Interviewer: A tryptophan stands out among the strands at the binding site of our target, a DUF4488 domain-containing protein from Flavobacteriales.

The target sequence is: MKKTIYFFTILLITLSSCSSDNDSSLNSKILINPPNWIQGKWLLEGGSAVGESGWSFTNNDFIIILANTEMSQRELFESLLNNGGEVSTSDVSTENSYSVTLNSPQGITVIYSFTKVSNTKITWDRISNSIYNKQ

The starting minibinder is: DKEKLKKYKKKLQKVIKKARKLYKKLKKSEGDDSSESKKRFLEEIMAKLDVFEEELEIIDEIQ

Co-folded model of the target and the binder:
Amino acid sequence: MKKTIYFFTILLITLSSCSSDNDSSLNSKILINPPNWIQGKWLLEGGSAVGESGWSFTNNDFIIILANTEMSQRELFESLLNNGGEVSTSDVSTENSYSVTLNSPQGITVIYSFTKVSNTKITWDRISNSIYNKQ
Amino acid sequence: DKEKLKKYKKKLQKVIKKARKLYKKLKKSEGDDSSESKKRFLEEIMAKLDVFEEELEIIDEIQ
């Protein structure tokens, strides 16, 4: 009985958000909402002859760029959830910081934290003195 | 669907493998402090490899 009620509630939530919104039920579990100031493509300062490295942010995705390879994190999480994974994301943003956390039920947590240096430069907090330039 | 996750896993494994090869190449040519861009790229590769390996662990837990 309670399991059936949960199923209907999830479906109703999806219908309630259909007022010209294209979001799905996956959006309630995938909280990747980069603020406007970080949206765009940011490449590691100094560059590399061996390819692009950095980050790309959209209004609903965060993308890791390494050696010209782009790894969408929304695509990862959607794939995990569609395969029965009990994973979640969360994010926190301020005027000058953005953080995304990926959680698994086994206790694996991956955290990405960025700090605004200027309108054209950000740092990845994991690497002190890192600078990525907005493209 | 299982197909999309498998494709993502393979792409992740490929970027890990590519990044390890690049790290080894750049590390072998290391020896001059004047190459700040090389030092920054080496640090970036290692840090991103760490997070990619954790993402791979999460995928393996679910598969």
């Amino acid at each position: 009985m309670k399991k059936t009620i949960y199923f209907f509630t999830i479906l109703l939530i999806t219908l309630s958000s259909c007022s010209s919104d294209n979001d799905s039920s996956l959006n309630s579990k995938i909280l990747i909402n980069p603020p406007n100031w970080i949206q765009g493509k940011w490449l590691l300062e100094g560059g590399s002859a061996v390819g692009e490295s950095g980050w790309s942010f959209t209004n609903n995705d965060f993308i890791i760029i390494l050696a010209n390879t782009e790894m969408s994190q929304r695509e990862l999480f959607e794939s995990l959830l569609n395969n029965g994974g009990e994973v979640s994301t969360s994010d926190v943003s301020t005027e000058n910081s953005y953080s995304v956390t990926l959680n698994s039920p086994q206790g694996i947590t991956v955290i990405y934290s960025f700090t605004k240096v200027s309108n054209t430069k950000i740092t990845w907090d994991r690497i002190s003195n890192s600078i990525y330039n907005k493209q | 669907d299982k197909e999309k996750l498998k494709k993502y896993k393979k792409k992740l494994q490929k970027v890990i493998k590519k990044a390890r090869k690049l790290y080894k190449k750049l590390k072998k040519s290391e020896g001059d402090d004047s190459s700040e861009s090389k030092k920054r790229f080496l640090e970036e590769i290692m840090a991103k490899l760490d997070v990619f390996e954790e993402e791979l662990e999460i995928i393996d837990e679910i598969q």

How do they meet?

Designer: That tryptophan is the target's W124, and the binder's second helix lies across it and the neighboring strands. The first helix covers target M71, L76 and L80. All structures and outcomes here are computed, and none is measured.

Interviewer: What comes of Y8→L in the first helix with F41→N in the second?

Designer: Predicted binding is unchanged, so the start remains the current lead. Leucine keeps touching target E75 and L76, but loses M71 and the tyrosine's hydrogen bonds. N41 trades packing on target V50 and S53 for hydrogen bonds around S48.

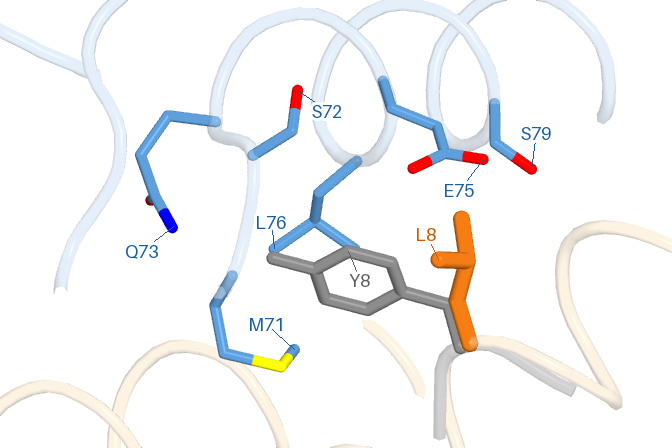
Y8→L near target M71, E75 and L76, with the old side chain gray, the new one orange and target residues blue. Throughout, dashed lines are the polar contacts of just the one model drawn; some don't hold up in repeat predictions, and the text doesn't count them.

Interviewer: And R40→I with E44→D, both in the second helix?

Designer: Predicted affinity rises, and this mutant becomes the current lead. Position 40 gives up a salt bridge with target E45 to lie against N129 and S130. The shorter D44 still hydrogen-bonds to target S53 and Y132. A snugger fit may explain the gain, though neither substitution can be credited alone.

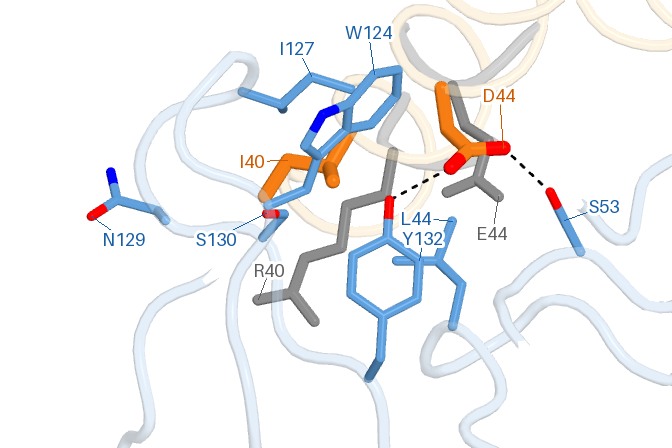
R40→I and E44→D beside target S53, N129, S130 and Y132.

Interviewer: How does L5→F fare with I58→L, one in each helix?

Designer: The calculation has no preference, so neither is kept. F5 covers target S79, L80 and N83, as leucine does. L58 retains target S104 but lets go of L80 and I108.

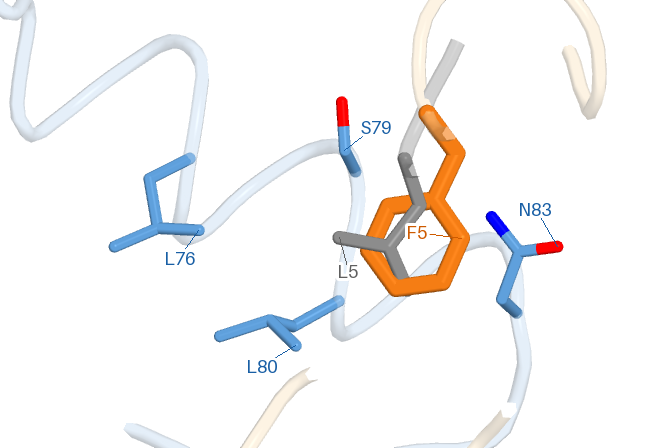
L5→F against target S79, L80 and N83.

Interviewer: What about I40→L with K48→I, midway along the second helix?

Designer: That mutant underperforms in silico and is dropped. K48 runs its carbon chain past target W55, I64, L66 and W124, and hydrogen-bonds to S53 and the backbone of G54 and I65. Isoleucine keeps much of the packing but has no amine to make those bonds. I suspect that is the cost, although L40 also loses target S130.

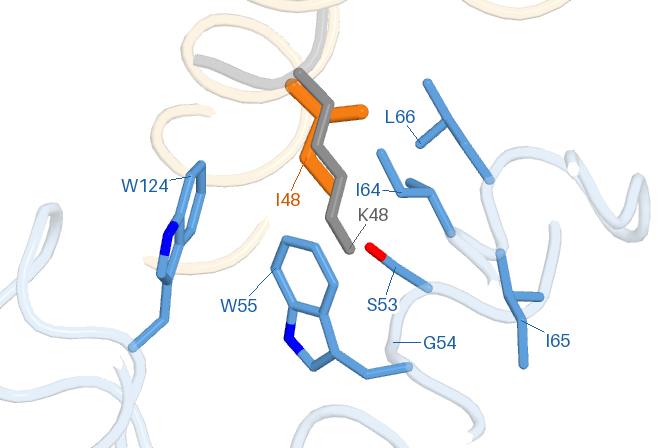
K48→I among target S53, G54, W55, I65 and W124.

Interviewer: Toward the end of that helix, E57→A with E61→Q?

Designer: Predicted affinity holds level, and the current lead stays. Alanine scarcely reaches target I108, where the glutamate rests, while Q61 stays against target Q106. Neither negative charge seems necessary.

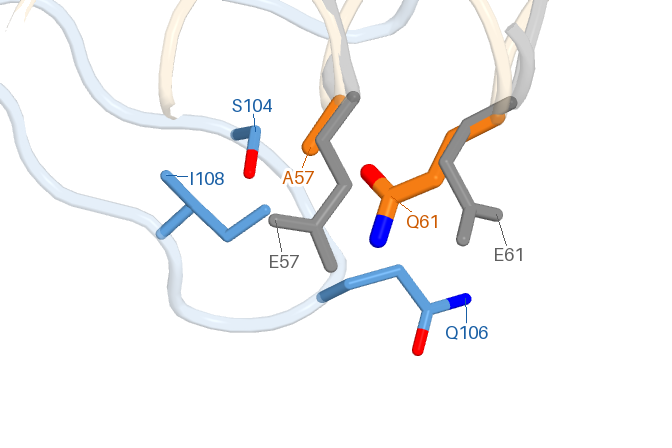
E57→A and E61→Q near target Q106 and I108.

Interviewer: Staying on that helix, F52→Y with I62→R?

Designer: This is neither a better nor a poorer predicted binder. Y52 sits on the same hydrophobic patch of target I64, L66 and M71. R62 leaves target L80 and hydrogen-bonds to the backbone of N83 and G84, perhaps an even exchange.

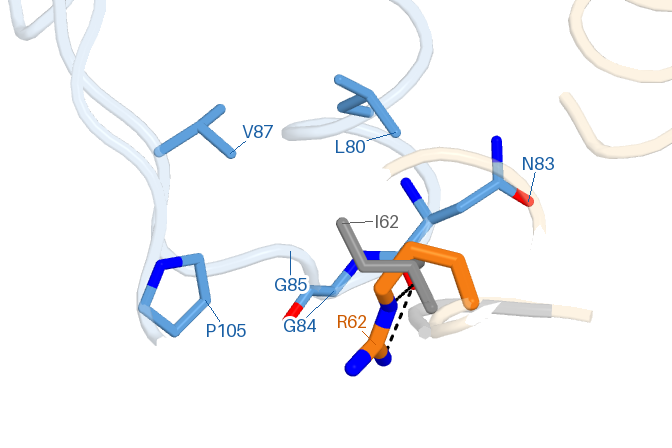
I62→R near target L80, N83, G84 and G85.

Interviewer: Suppose we combine Y8→R, F41→K and E61→A.

Designer: Predicted binding stays where it is. R8 preserves packing on target M71 and L76 and a bond to the S72 backbone, and adds a salt bridge with E75. K41 leaves target V50 for backbone bonds to G46 and G47, and A61 still touches Q106. New polar contacts bring no net gain here.

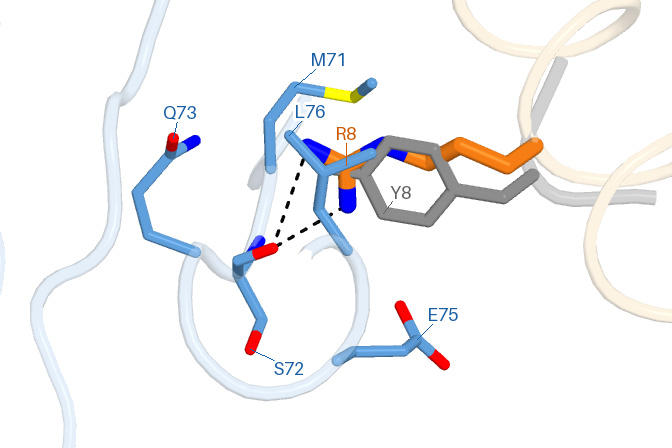
Y8→R beside target M71, S72, E75 and L76.

Interviewer: What happens with D44→V, E61→L and I62→Q?

Designer: The mutant ties with the current lead in silico. Valine cannot hydrogen-bond to target S53 and Y132, but it packs against target L44 and I127, which may compensate. L61 stays on target Q106, and Q62 holds only L80.

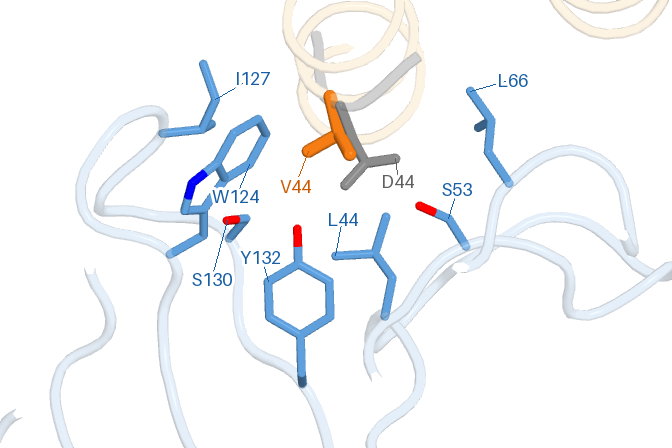
D44→V among target L44, S53, I127 and Y132.

Interviewer: And K11→R in the first helix, with E61→D?

Designer: Predicted affinity does not move. R11 keeps the lysine's contacts with target M71 and the E70 backbone and adds a salt bridge to E75. D61 gains a hydrogen bond to target Q106. Such bonds may earn little because water competes for the same groups.

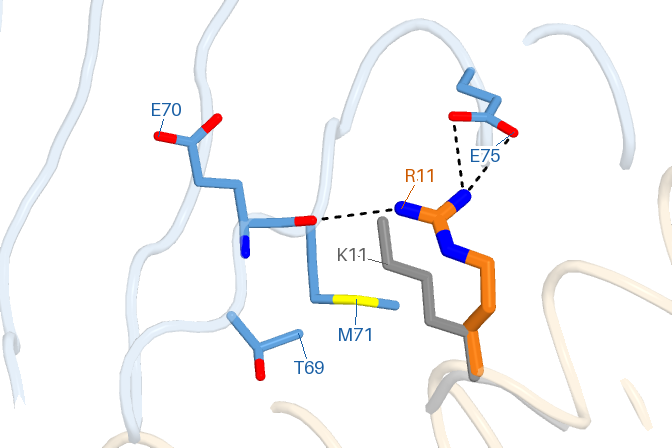
K11→R beside target E70, M71 and E75.

Interviewer: How about Y8→N with L12→A, one helical turn apart?

Designer: The pair is disfavored by the calculation and set aside. Both original side chains cover target M71. Asparagine leaves it, hydrogen-bonding to target S79, and alanine hardly reaches it. Since Y8→L also loses M71 in a mutant with no predicted penalty, I infer that shrinking position 12, or both together, uncovers too much of the methionine.

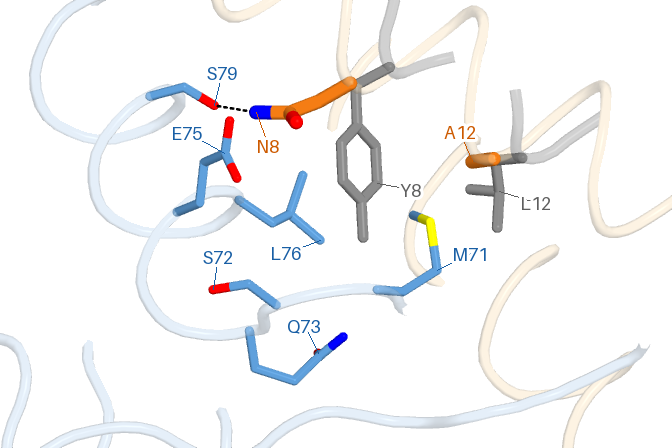
Y8→N and L12→A near target M71, L76 and S79.

Interviewer: What of I40→L again, paired with E43→L?

Designer: Predicted binding is unaltered. L40 again keeps target N129 and loses S130, while L43 leans on I127 as the glutamate does. That points to K48→I as the likelier cause of the drop when it accompanies I40→L.

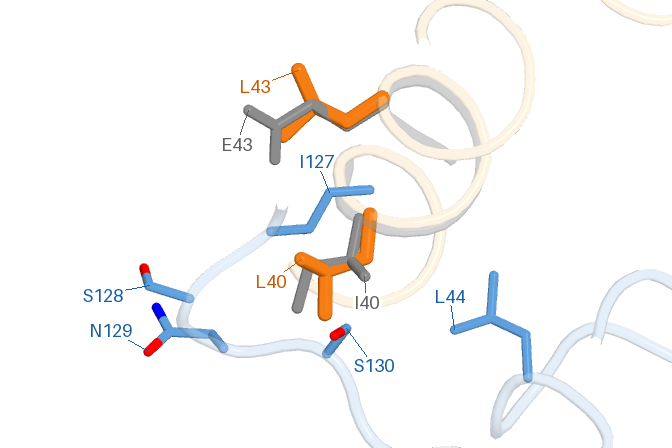
I40→L and E43→L along target I127, N129 and S130.

Interviewer: And I40→V with a charge reversal in the same helix, E55→K?

Designer: The calculation rates it level with the current lead. The smaller V40 retains only target S130. K55 still packs on target L76 and hydrogen-bonds to Q73, and it also reaches Y112. Those partners are uncharged, which may be why either sign fits.

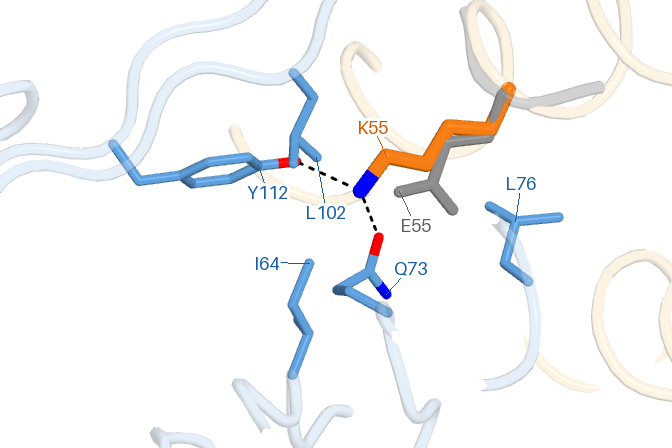
E55→K among target Q73, L76 and Y112.

Interviewer: What do L12→I, D50→L and E54→T do together?

Designer: They leave predicted affinity about the same. Isoleucine keeps position 12 on target M71. In the second helix, L50 forfeits the salt bridge with target R126, so that pairing looks dispensable. Position 54 only grazes target V110, before and after.

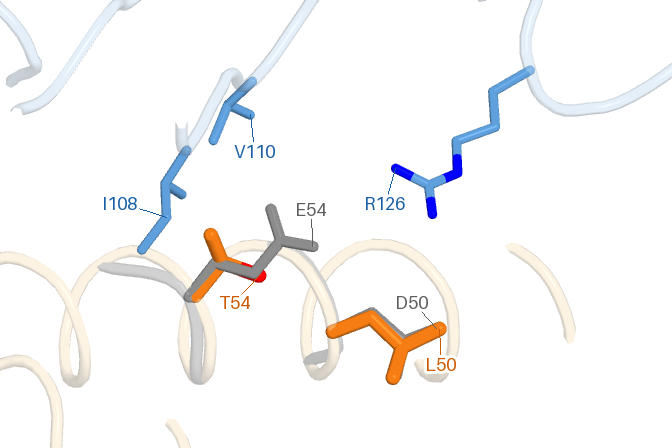
D50→L and E54→T near target I108, V110 and R126.

Interviewer: How do Y8→I, E54→R and E55→F compare?

Designer: In silico they perform much like the current lead. I8 keeps target E75 and L76 but not M71, and R54 makes little contact. F55 swaps a hydrogen bond for packing on target Q73, L76, F77 and L102. Meanwhile binder I58 and I59 lose contacts, possibly cancelling any benefit.

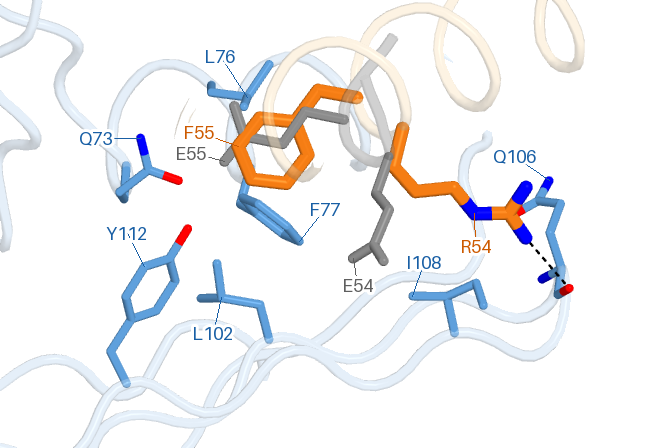
E54→R and E55→F near target Q73, L76, F77 and L102.

Interviewer: And E57→D with E61→K?

Designer: Predicted binding is unchanged, and these are not kept either. The shorter D57 falls away from target I108, and K61 only brushes Q106. This edge of the interface appears to contribute little.

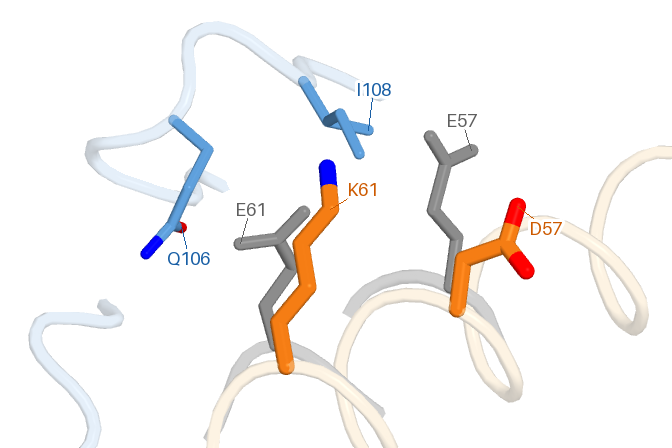
E57→D and E61→K near target Q106 and I108.

Interviewer: What about D1→S at the N-terminus, D33→I in the connecting loop and A47→D in the second helix?

Designer: This mutant is a better predicted binder and becomes the current lead. D47 keeps the alanine's packing on target W124 and R126 and takes over the R126 salt bridge from binder D50. S1 makes a backbone hydrogen bond to target N83, while position 33 has no lasting contact either way. Binder I40 also gains target L44 and I127. Pairing charges right beside the tryptophan is a plausible reason, but no mutant isolates it.

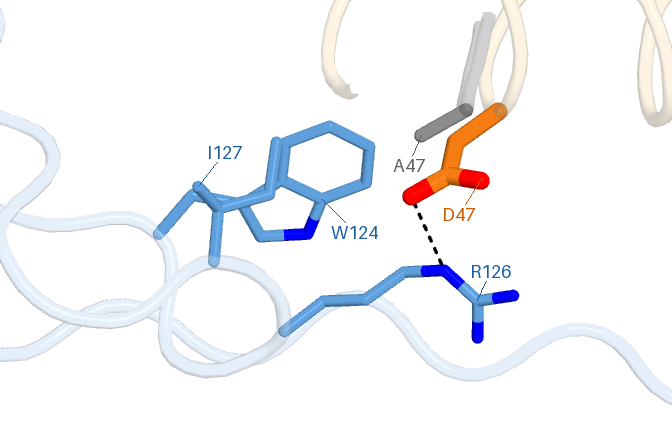
A47→D beside target W124, R126 and I127.

Interviewer: On that background, what about K4→R and L22→F in the first helix, with E54→M?

Designer: Predicted affinity is steady, so none is carried forward. R4 stays on the fringe, near target E75 and S79. F22 adds target G51 to the leucine's V50 and A67, and M54 reaches V110 as well as I108. The extra hydrophobic contact makes no evident difference.

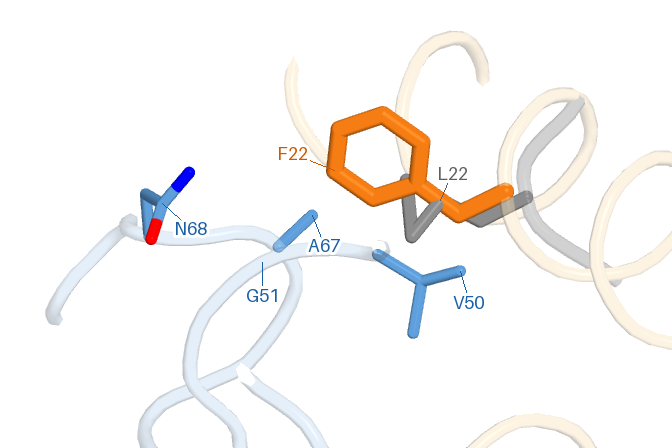
L22→F against target V50, G51 and A67.

Interviewer: Which design comes out best overall?

Designer: The one carrying D1→S, D33→I, R40→I, E44→D and A47→D. It outperforms the start in silico, and its interface is predicted with confidence.

Its sequence is: SKEKLKKYKKKLQKVIKKARKLYKKLKKSEGDISSESKKIFLEDIMDKLDVFEEELEIIDEIQ

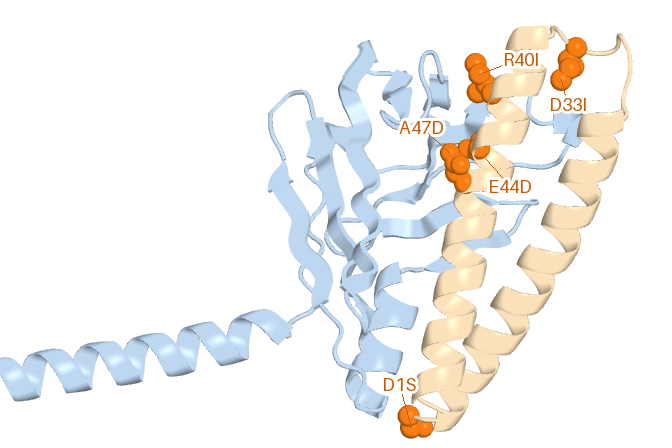
The final complex, with the target pale blue, the binder pale orange and side chains that differ from the start as orange spheres.

Interviewer: So what does this target want from a binder?

Designer: The predictions favor lysine at binder position 48, packing by target W124 and bonding to the nearby backbone. They favor covering target M71, with leucine or isoleucine at 12 and an aromatic ring at 52, which also lies on target I64 and L66. Binder L5, I58 and I59 extend the hydrophobic contact over target L76 and L80, though they are little explored.

The predicted gains come with a branched hydrophobic residue at 40, aspartate at 44, where valine also serves, and aspartate at 47 facing target R126, each introduced alongside other substitutions. Positions 41, 54, 55, 57 and 61 accept varied chemistry, and added salt bridges to target E75 bring no visible benefit. What the predictions suggest avoiding is a purely hydrophobic replacement for K48, and small side chains at 8 and 12 together.